The target was excisionase: MKVTNDQLEKIARLIVGIAAVPEFSNKKIPTSLVAKIYGKSESWVRNGIIEGWLPIGHGTCSENRRNVYVSPKKLWEDTGYVWQGVVDM

The starting nanobody, numbered sequentially along its chain: QVQLQESGGGLVQAGGSLRLSCAASGSLDGFIGVGWYRQAPGKEREQVAGIFKDGLIQYADSVKGRFTISRDNDTVYLQMNSLKPEDTAVYYCAALESRGDSDSGSTRYWGQGTQVTVSS

All structures and effects described here came from computation, and none was measured in an experiment.

## Positions 33 and 108

The first variant changed the binder's glycine 33 to methionine in CDR1 and arginine 108 to glycine in CDR3, and predicted affinity stayed about level. Met33 only grazed the target. Gly108 formed a backbone hydrogen bond with target Arg13, but the pose shifted and framework bonds to target Gly17 and Gly80 disappeared, perhaps cancelling any gain. The starting design remained the template.

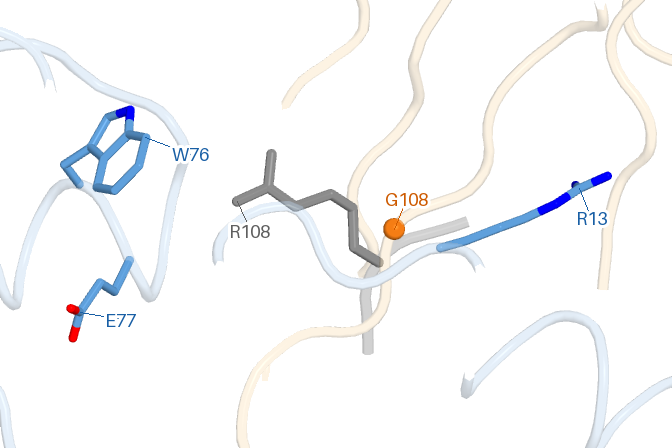
Arginine 108 to glycine near target Arg13, Trp76 and Glu77, with the old side chain gray, the new one orange and the target blue. In every panel, a dashed line is a polar contact in that particular model; only those that persist from model to model count as bonds in the text.

## Positions 56 and 106

Leucine 56 to serine in CDR2, with serine 106 to tyrosine in CDR3, was expected to reduce affinity sharply. No reliable pose emerged. Leu56 had rested against target Lys36, Ile37 and Tyr81, a largely nonpolar patch that serine probably covered poorly, while Ser106 had hydrogen-bonded to target Asp78.

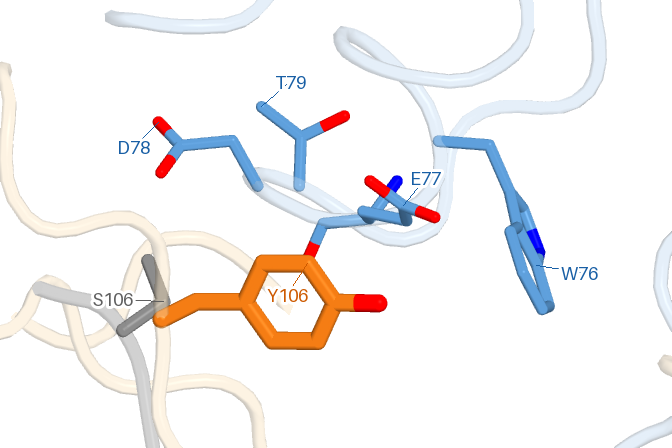
Serine 106 to tyrosine, overlaid on the earlier pose, near target Glu77 and Asp78.

## Positions 53, 59 and 103

This variant combined lysine 53 to threonine and tyrosine 59 to serine in CDR2 with aspartate 103 to asparagine in CDR3. The modelled interaction got much weaker. Lys53 had lain along target Ile37, Tyr38 and Gly39, whereas the shorter threonine only hydrogen-bonded to the Ile37 backbone. That loss may have mattered most, since the other mutated positions hardly met the target.

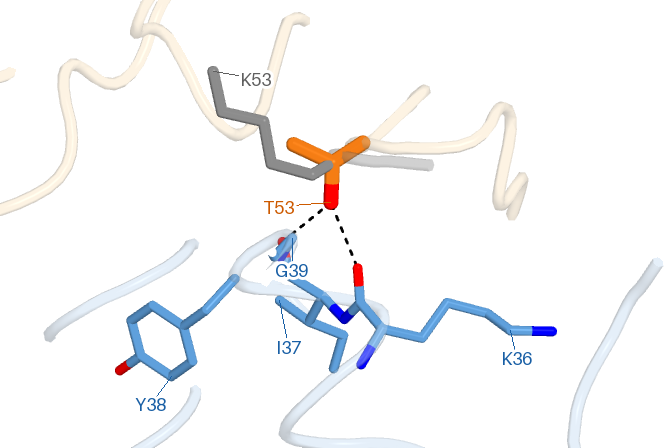
Lysine 53 to threonine beside target Ile37, Tyr38 and Gly39.

## Positions 32, 52 and 99

Isoleucine 32 to leucine, phenylalanine 52 to tyrosine and arginine 99 to glutamine, one in each CDR, were expected to hurt badly. The binder could not be placed with confidence. In the template, Ile32 and Phe52 both met target Ile37, and Arg99 formed a salt bridge with target Asp78 that neutral glutamine could not reproduce.

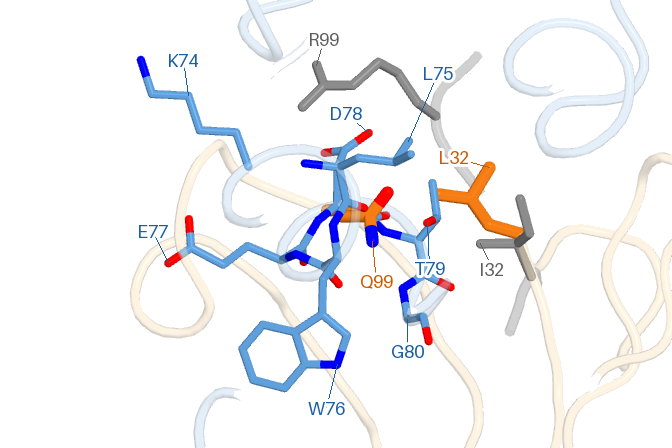
Isoleucine 32 to leucine and arginine 99 to glutamine, overlaid on the earlier pose, near target Asp78 and Thr79.

## Positions 32, 99 and 106

With isoleucine 32 to tyrosine, arginine 99 to histidine and serine 106 to tyrosine, the variant was expected to be a far weaker binder. Its pose was uncertain too. Both Arg99 and Ser106, polar partners of target Asp78, were gone, and a ring may have crowded the site between target Ile37, Tyr38 and Thr79.

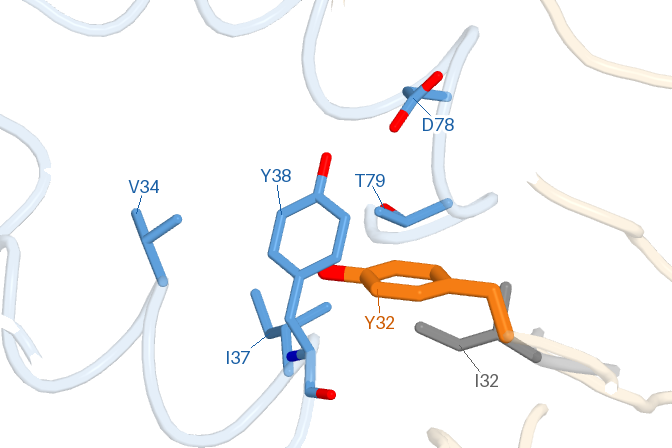
Isoleucine 32 to tyrosine, overlaid on the earlier pose, near target Ile37, Tyr38 and Thr79.

## Positions 56 and 58

In CDR2, leucine 56 to isoleucine and glutamine 58 to asparagine were expected to enhance affinity. Ile56 kept leucine's contacts and also reached target Leu33. Asn58 still met target Tyr81 and Val82, kept the hydrogen bond to the Val82 backbone, and added one to target Gln84, as did the backbone of binder Tyr59. Either the wider nonpolar contact or the new bonds could have helped. This variant became the template.

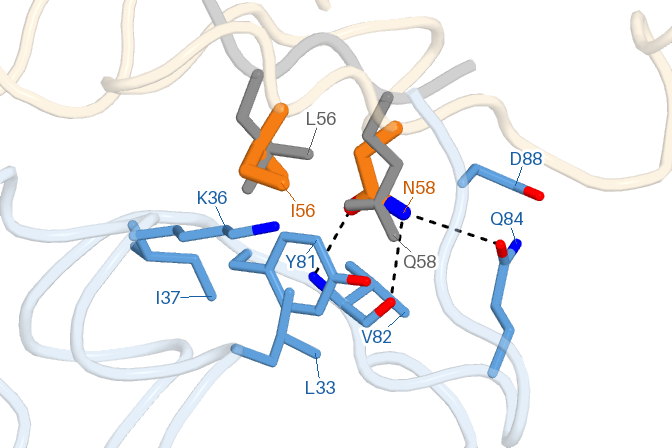
Leucine 56 to isoleucine and glutamine 58 to asparagine against target Leu33, Tyr81, Val82 and Gln84.

## Positions 53, 96 and 107

Lysine 53 to glycine, together with leucine 96 to lysine and threonine 107 to isoleucine in CDR3, made the modelled interaction weaker. Gly53 kept the backbone bond to target Ile37 but lost lysine's contacts along that stretch, a plausible cost. Lys96 gained a bond to the backbone of target Glu77, while binder Ser106 lost its bond to the target's Asp78 side chain. Position 107 stayed clear of the interface.

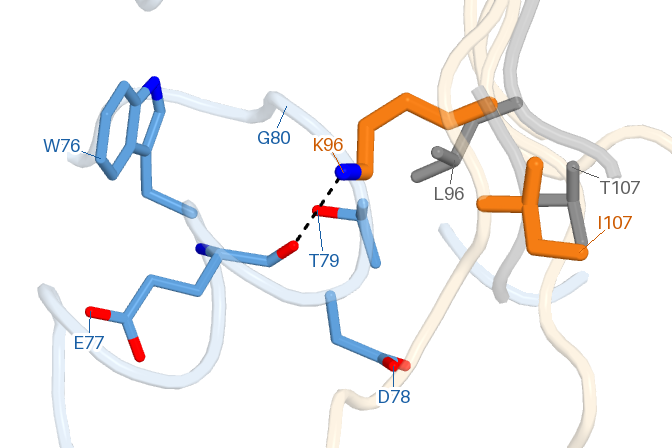
Leucine 96 to lysine and threonine 107 to isoleucine near target Glu77, Asp78 and Thr79.

## Positions 32, 52 and 101

Next came isoleucine 32 to tyrosine, phenylalanine 52 to tyrosine and, in CDR3, aspartate 101 to tyrosine. Together they were expected to hurt considerably. Tyr32 lost touch with target Ile37, yet Tyr52 added hydrogen bonds to the backbone of target Gly80 and Tyr81, and Tyr101 reached target Trp53. The contacts did not explain so large a drop.

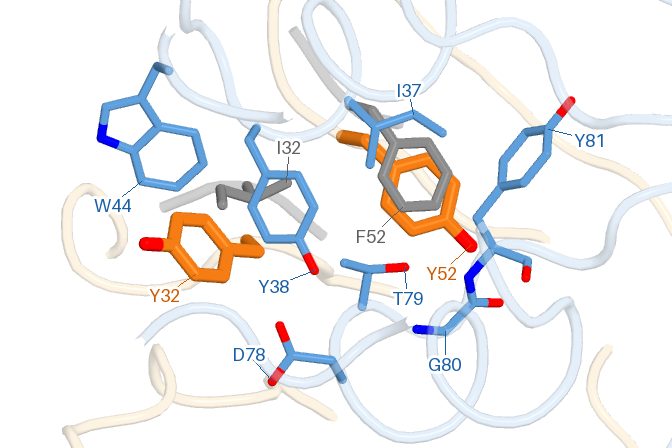
Phenylalanine 52 to tyrosine and isoleucine 32 to tyrosine near target Ile37, Tyr38, Gly80 and Tyr81.

## Positions 32, 57 and 100

Isoleucine 32 to valine, isoleucine 57 to threonine in CDR2 and glycine 100 to threonine in CDR3 gave a variant expected to be a stronger binder. The smaller Val32 kept isoleucine's contacts, and Thr57 stayed peripheral. Where glycine had made no lasting contact, Thr100 settled against target Trp44, Trp53 and Leu54. Covering this hydrophobic patch may have helped, though no mutation was tested alone. Binder Gln47 also gained a bond to target Trp76, while Ser106 gave up its bonds to target Asp78. The template now took on all three mutations.

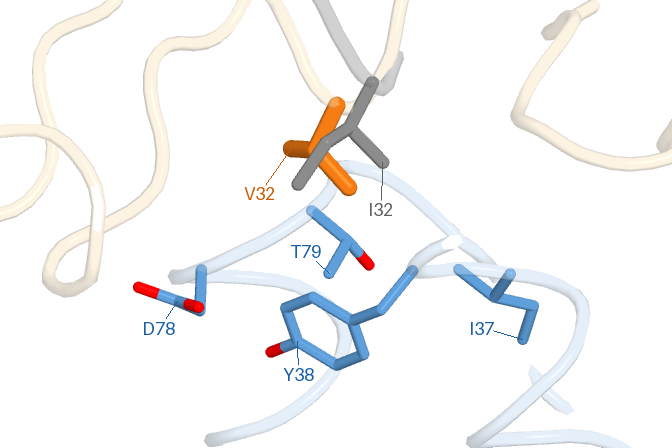
Isoleucine 32 to valine beside target Ile37, Tyr38 and Thr79.

## Positions 96 and 100

Leucine 96 to isoleucine with threonine 100 to arginine was expected to reduce affinity greatly. No dependable pose was found. A long, charged arginine may have suited the target's tryptophan patch poorly, and isoleucine's branching may have disturbed the fit Leu96 had against target Asp78 and Thr79.

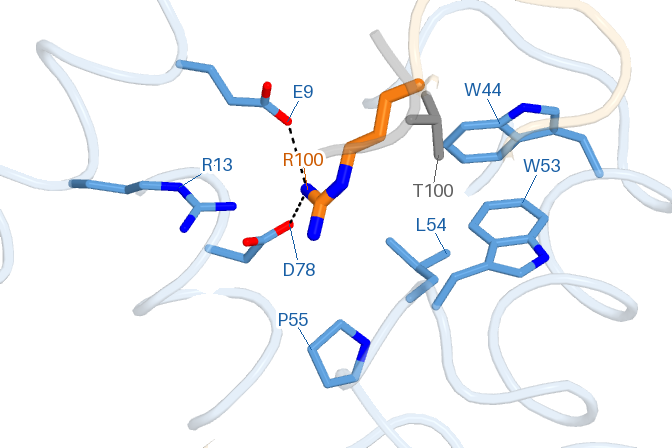
Threonine 100 to arginine near target Trp44, Trp53 and Leu54.

## Positions 53 and 98

After lysine 53 to asparagine and, in CDR3, serine 98 to glutamate, the modelled interaction was far weaker. The model could not settle on a placement. Ser98 had hydrogen-bonded to target Asp78, so glutamate risked repulsion there, while asparagine probably lacked lysine's reach along target Tyr38 and Gly39.

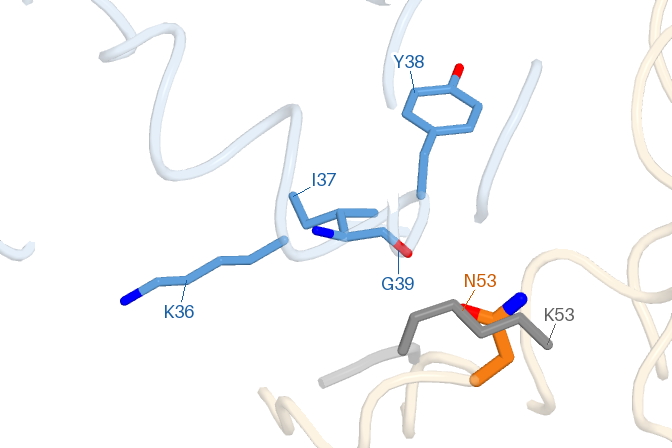
Lysine 53 to asparagine, overlaid on the earlier pose, beside target Ile37, Tyr38 and Gly39.

## Positions 54 and 58

Aspartate 54 to tyrosine and asparagine 58 to tyrosine, both in CDR2, were expected to make little difference. Tyr54 met target Lys36 as aspartate had. Tyr58 lay against target Val82 and Gln84 without asparagine's hydrogen bonds, and binder Lys53 let go of target Ile37. New CDR3 contacts with target Tyr38 and Glu77 may have compensated. The template was kept.

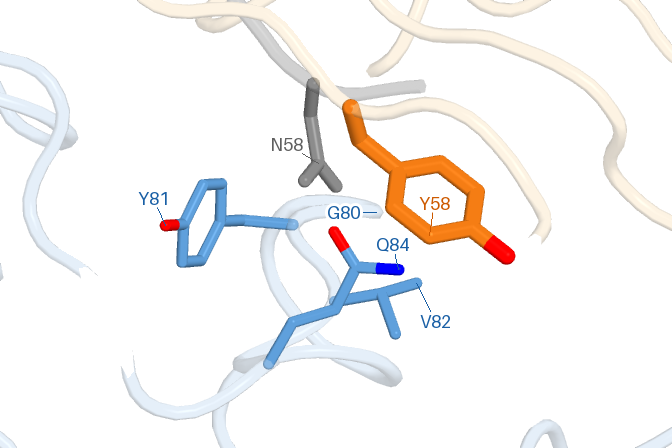
Asparagine 58 to tyrosine beside target Tyr81, Val82 and Gln84.

## Positions 53, 96 and 100

A variant carrying lysine 53 to asparagine, leucine 96 to lysine and threonine 100 to aspartate was expected to be a much weaker binder. Its position on the target was unresolved. Besides shortening residue 53, it put charges where Leu96 had met target Thr79 and Thr100 had covered the tryptophan patch, and burying them was probably costly.

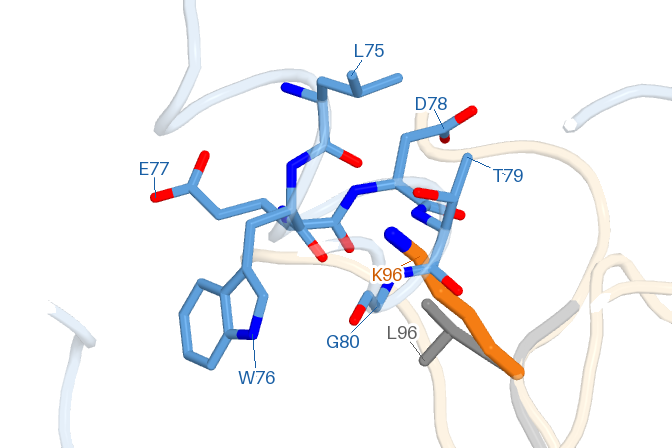
Leucine 96 to lysine, overlaid on the earlier pose, near target Asp78 and Thr79.

## Positions 52 and 100

Phenylalanine 52 to leucine and threonine 100 to tyrosine were expected to hurt severely. Leu52 no longer reached target Gly80, Tyr100 missed target Trp53, and binder Lys53 came away from target Ile37 and Tyr38. A smaller side chain at one site and a bulkier one at the other seemed to loosen the fit.

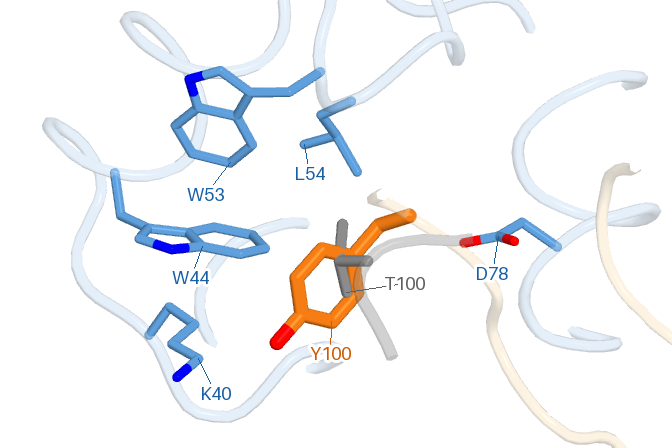
Threonine 100 to tyrosine near target Trp44, Trp53 and Leu54.

## Positions 58, 99 and 106

With asparagine 58 to aspartate, arginine 99 to serine and serine 106 to asparagine, the modelled interaction got far weaker. No trustworthy pose remained. Aspartate lacked the amide hydrogens that Asn58 could donate to the target's Val82 backbone, and the other mutations altered residues that had flanked target Asp78. Any of them could have contributed.

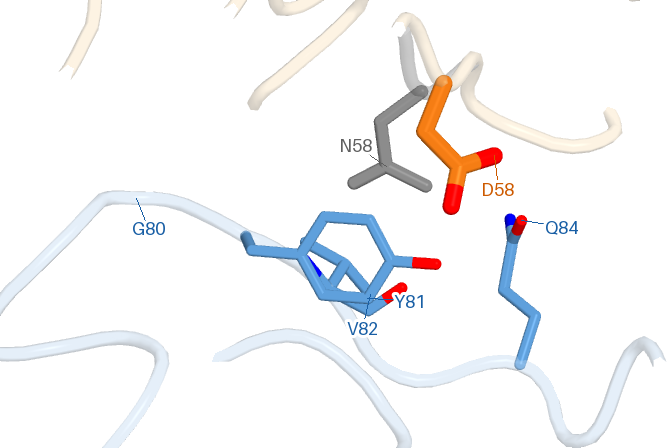
Asparagine 58 to aspartate, overlaid on the earlier pose, near target Tyr81, Val82 and Gln84.

## Positions 56 and 96

Isoleucine 56 to valine with leucine 96 to tyrosine left predicted affinity essentially unchanged. Val56 kept the contacts with target Leu33, Lys36 and Tyr81. Tyr96 spread across target Glu77 to Gly80, but binder Asn58 lost its bond to target Gln84 and Arg99 drew back from target Asp78, perhaps offsetting the gain. The template stood.

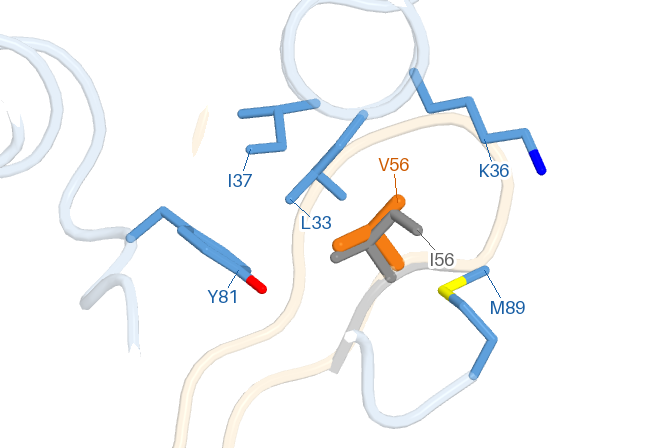
Isoleucine 56 to valine against target Leu33, Lys36 and Tyr81.

## What the predictions favored

The best design carried Val32, Ile56, Thr57, Asn58 and Thr100. It was expected to be a far stronger binder than the starting design, and its interface was modelled with confidence.

Its sequence was: QVQLQESGGGLVQAGGSLRLSCAASGSLDGFVGVGWYRQAPGKEREQVAGIFKDGITNYADSVKGRFTISRDNDTVYLQMNSLKPEDTAVYYCAALESRTDSDSGSTRYWGQGTQVTVSS

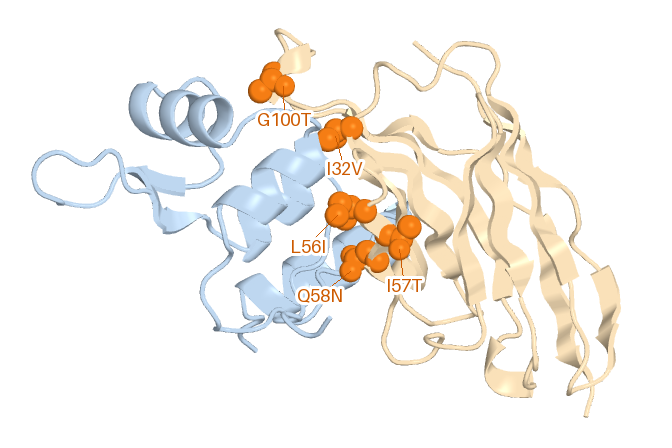
The final complex, with the target pale blue, the binder pale orange and side chains that differ from the start as orange spheres.

Because mutations came in groups, each preference was an inference. Around target Leu33, Ile37, Tyr38 and Tyr81, the predictions favored nonpolar side chains: a compact valine at binder position 32, phenylalanine at 52, and isoleucine or valine at 56. Binder Lys53 lay alongside them, and Asn58 hydrogen-bonded to target Val82 and Gln84, although tyrosine was tolerated there.

Around target Asp78, they favored keeping binder Arg99 and the small, polar Ser98 and Ser106, with leucine or tyrosine at 96. The target's Trp44, Trp53 and Leu54 patch suited a small, uncharged threonine at 100. Framework residues, never mutated, completed the interface, including binder Glu44 in a salt bridge with target Arg13, and Arg45 and Gln47 through hydrogen bonds.

The predictions argued against shortening binder residue 53, replacing Phe52 or Arg99, placing tyrosine at 32, 100 or 106, and introducing charge at 58, 96, 98 or 100. Extra contacts alone did not guarantee a stronger modelled interaction.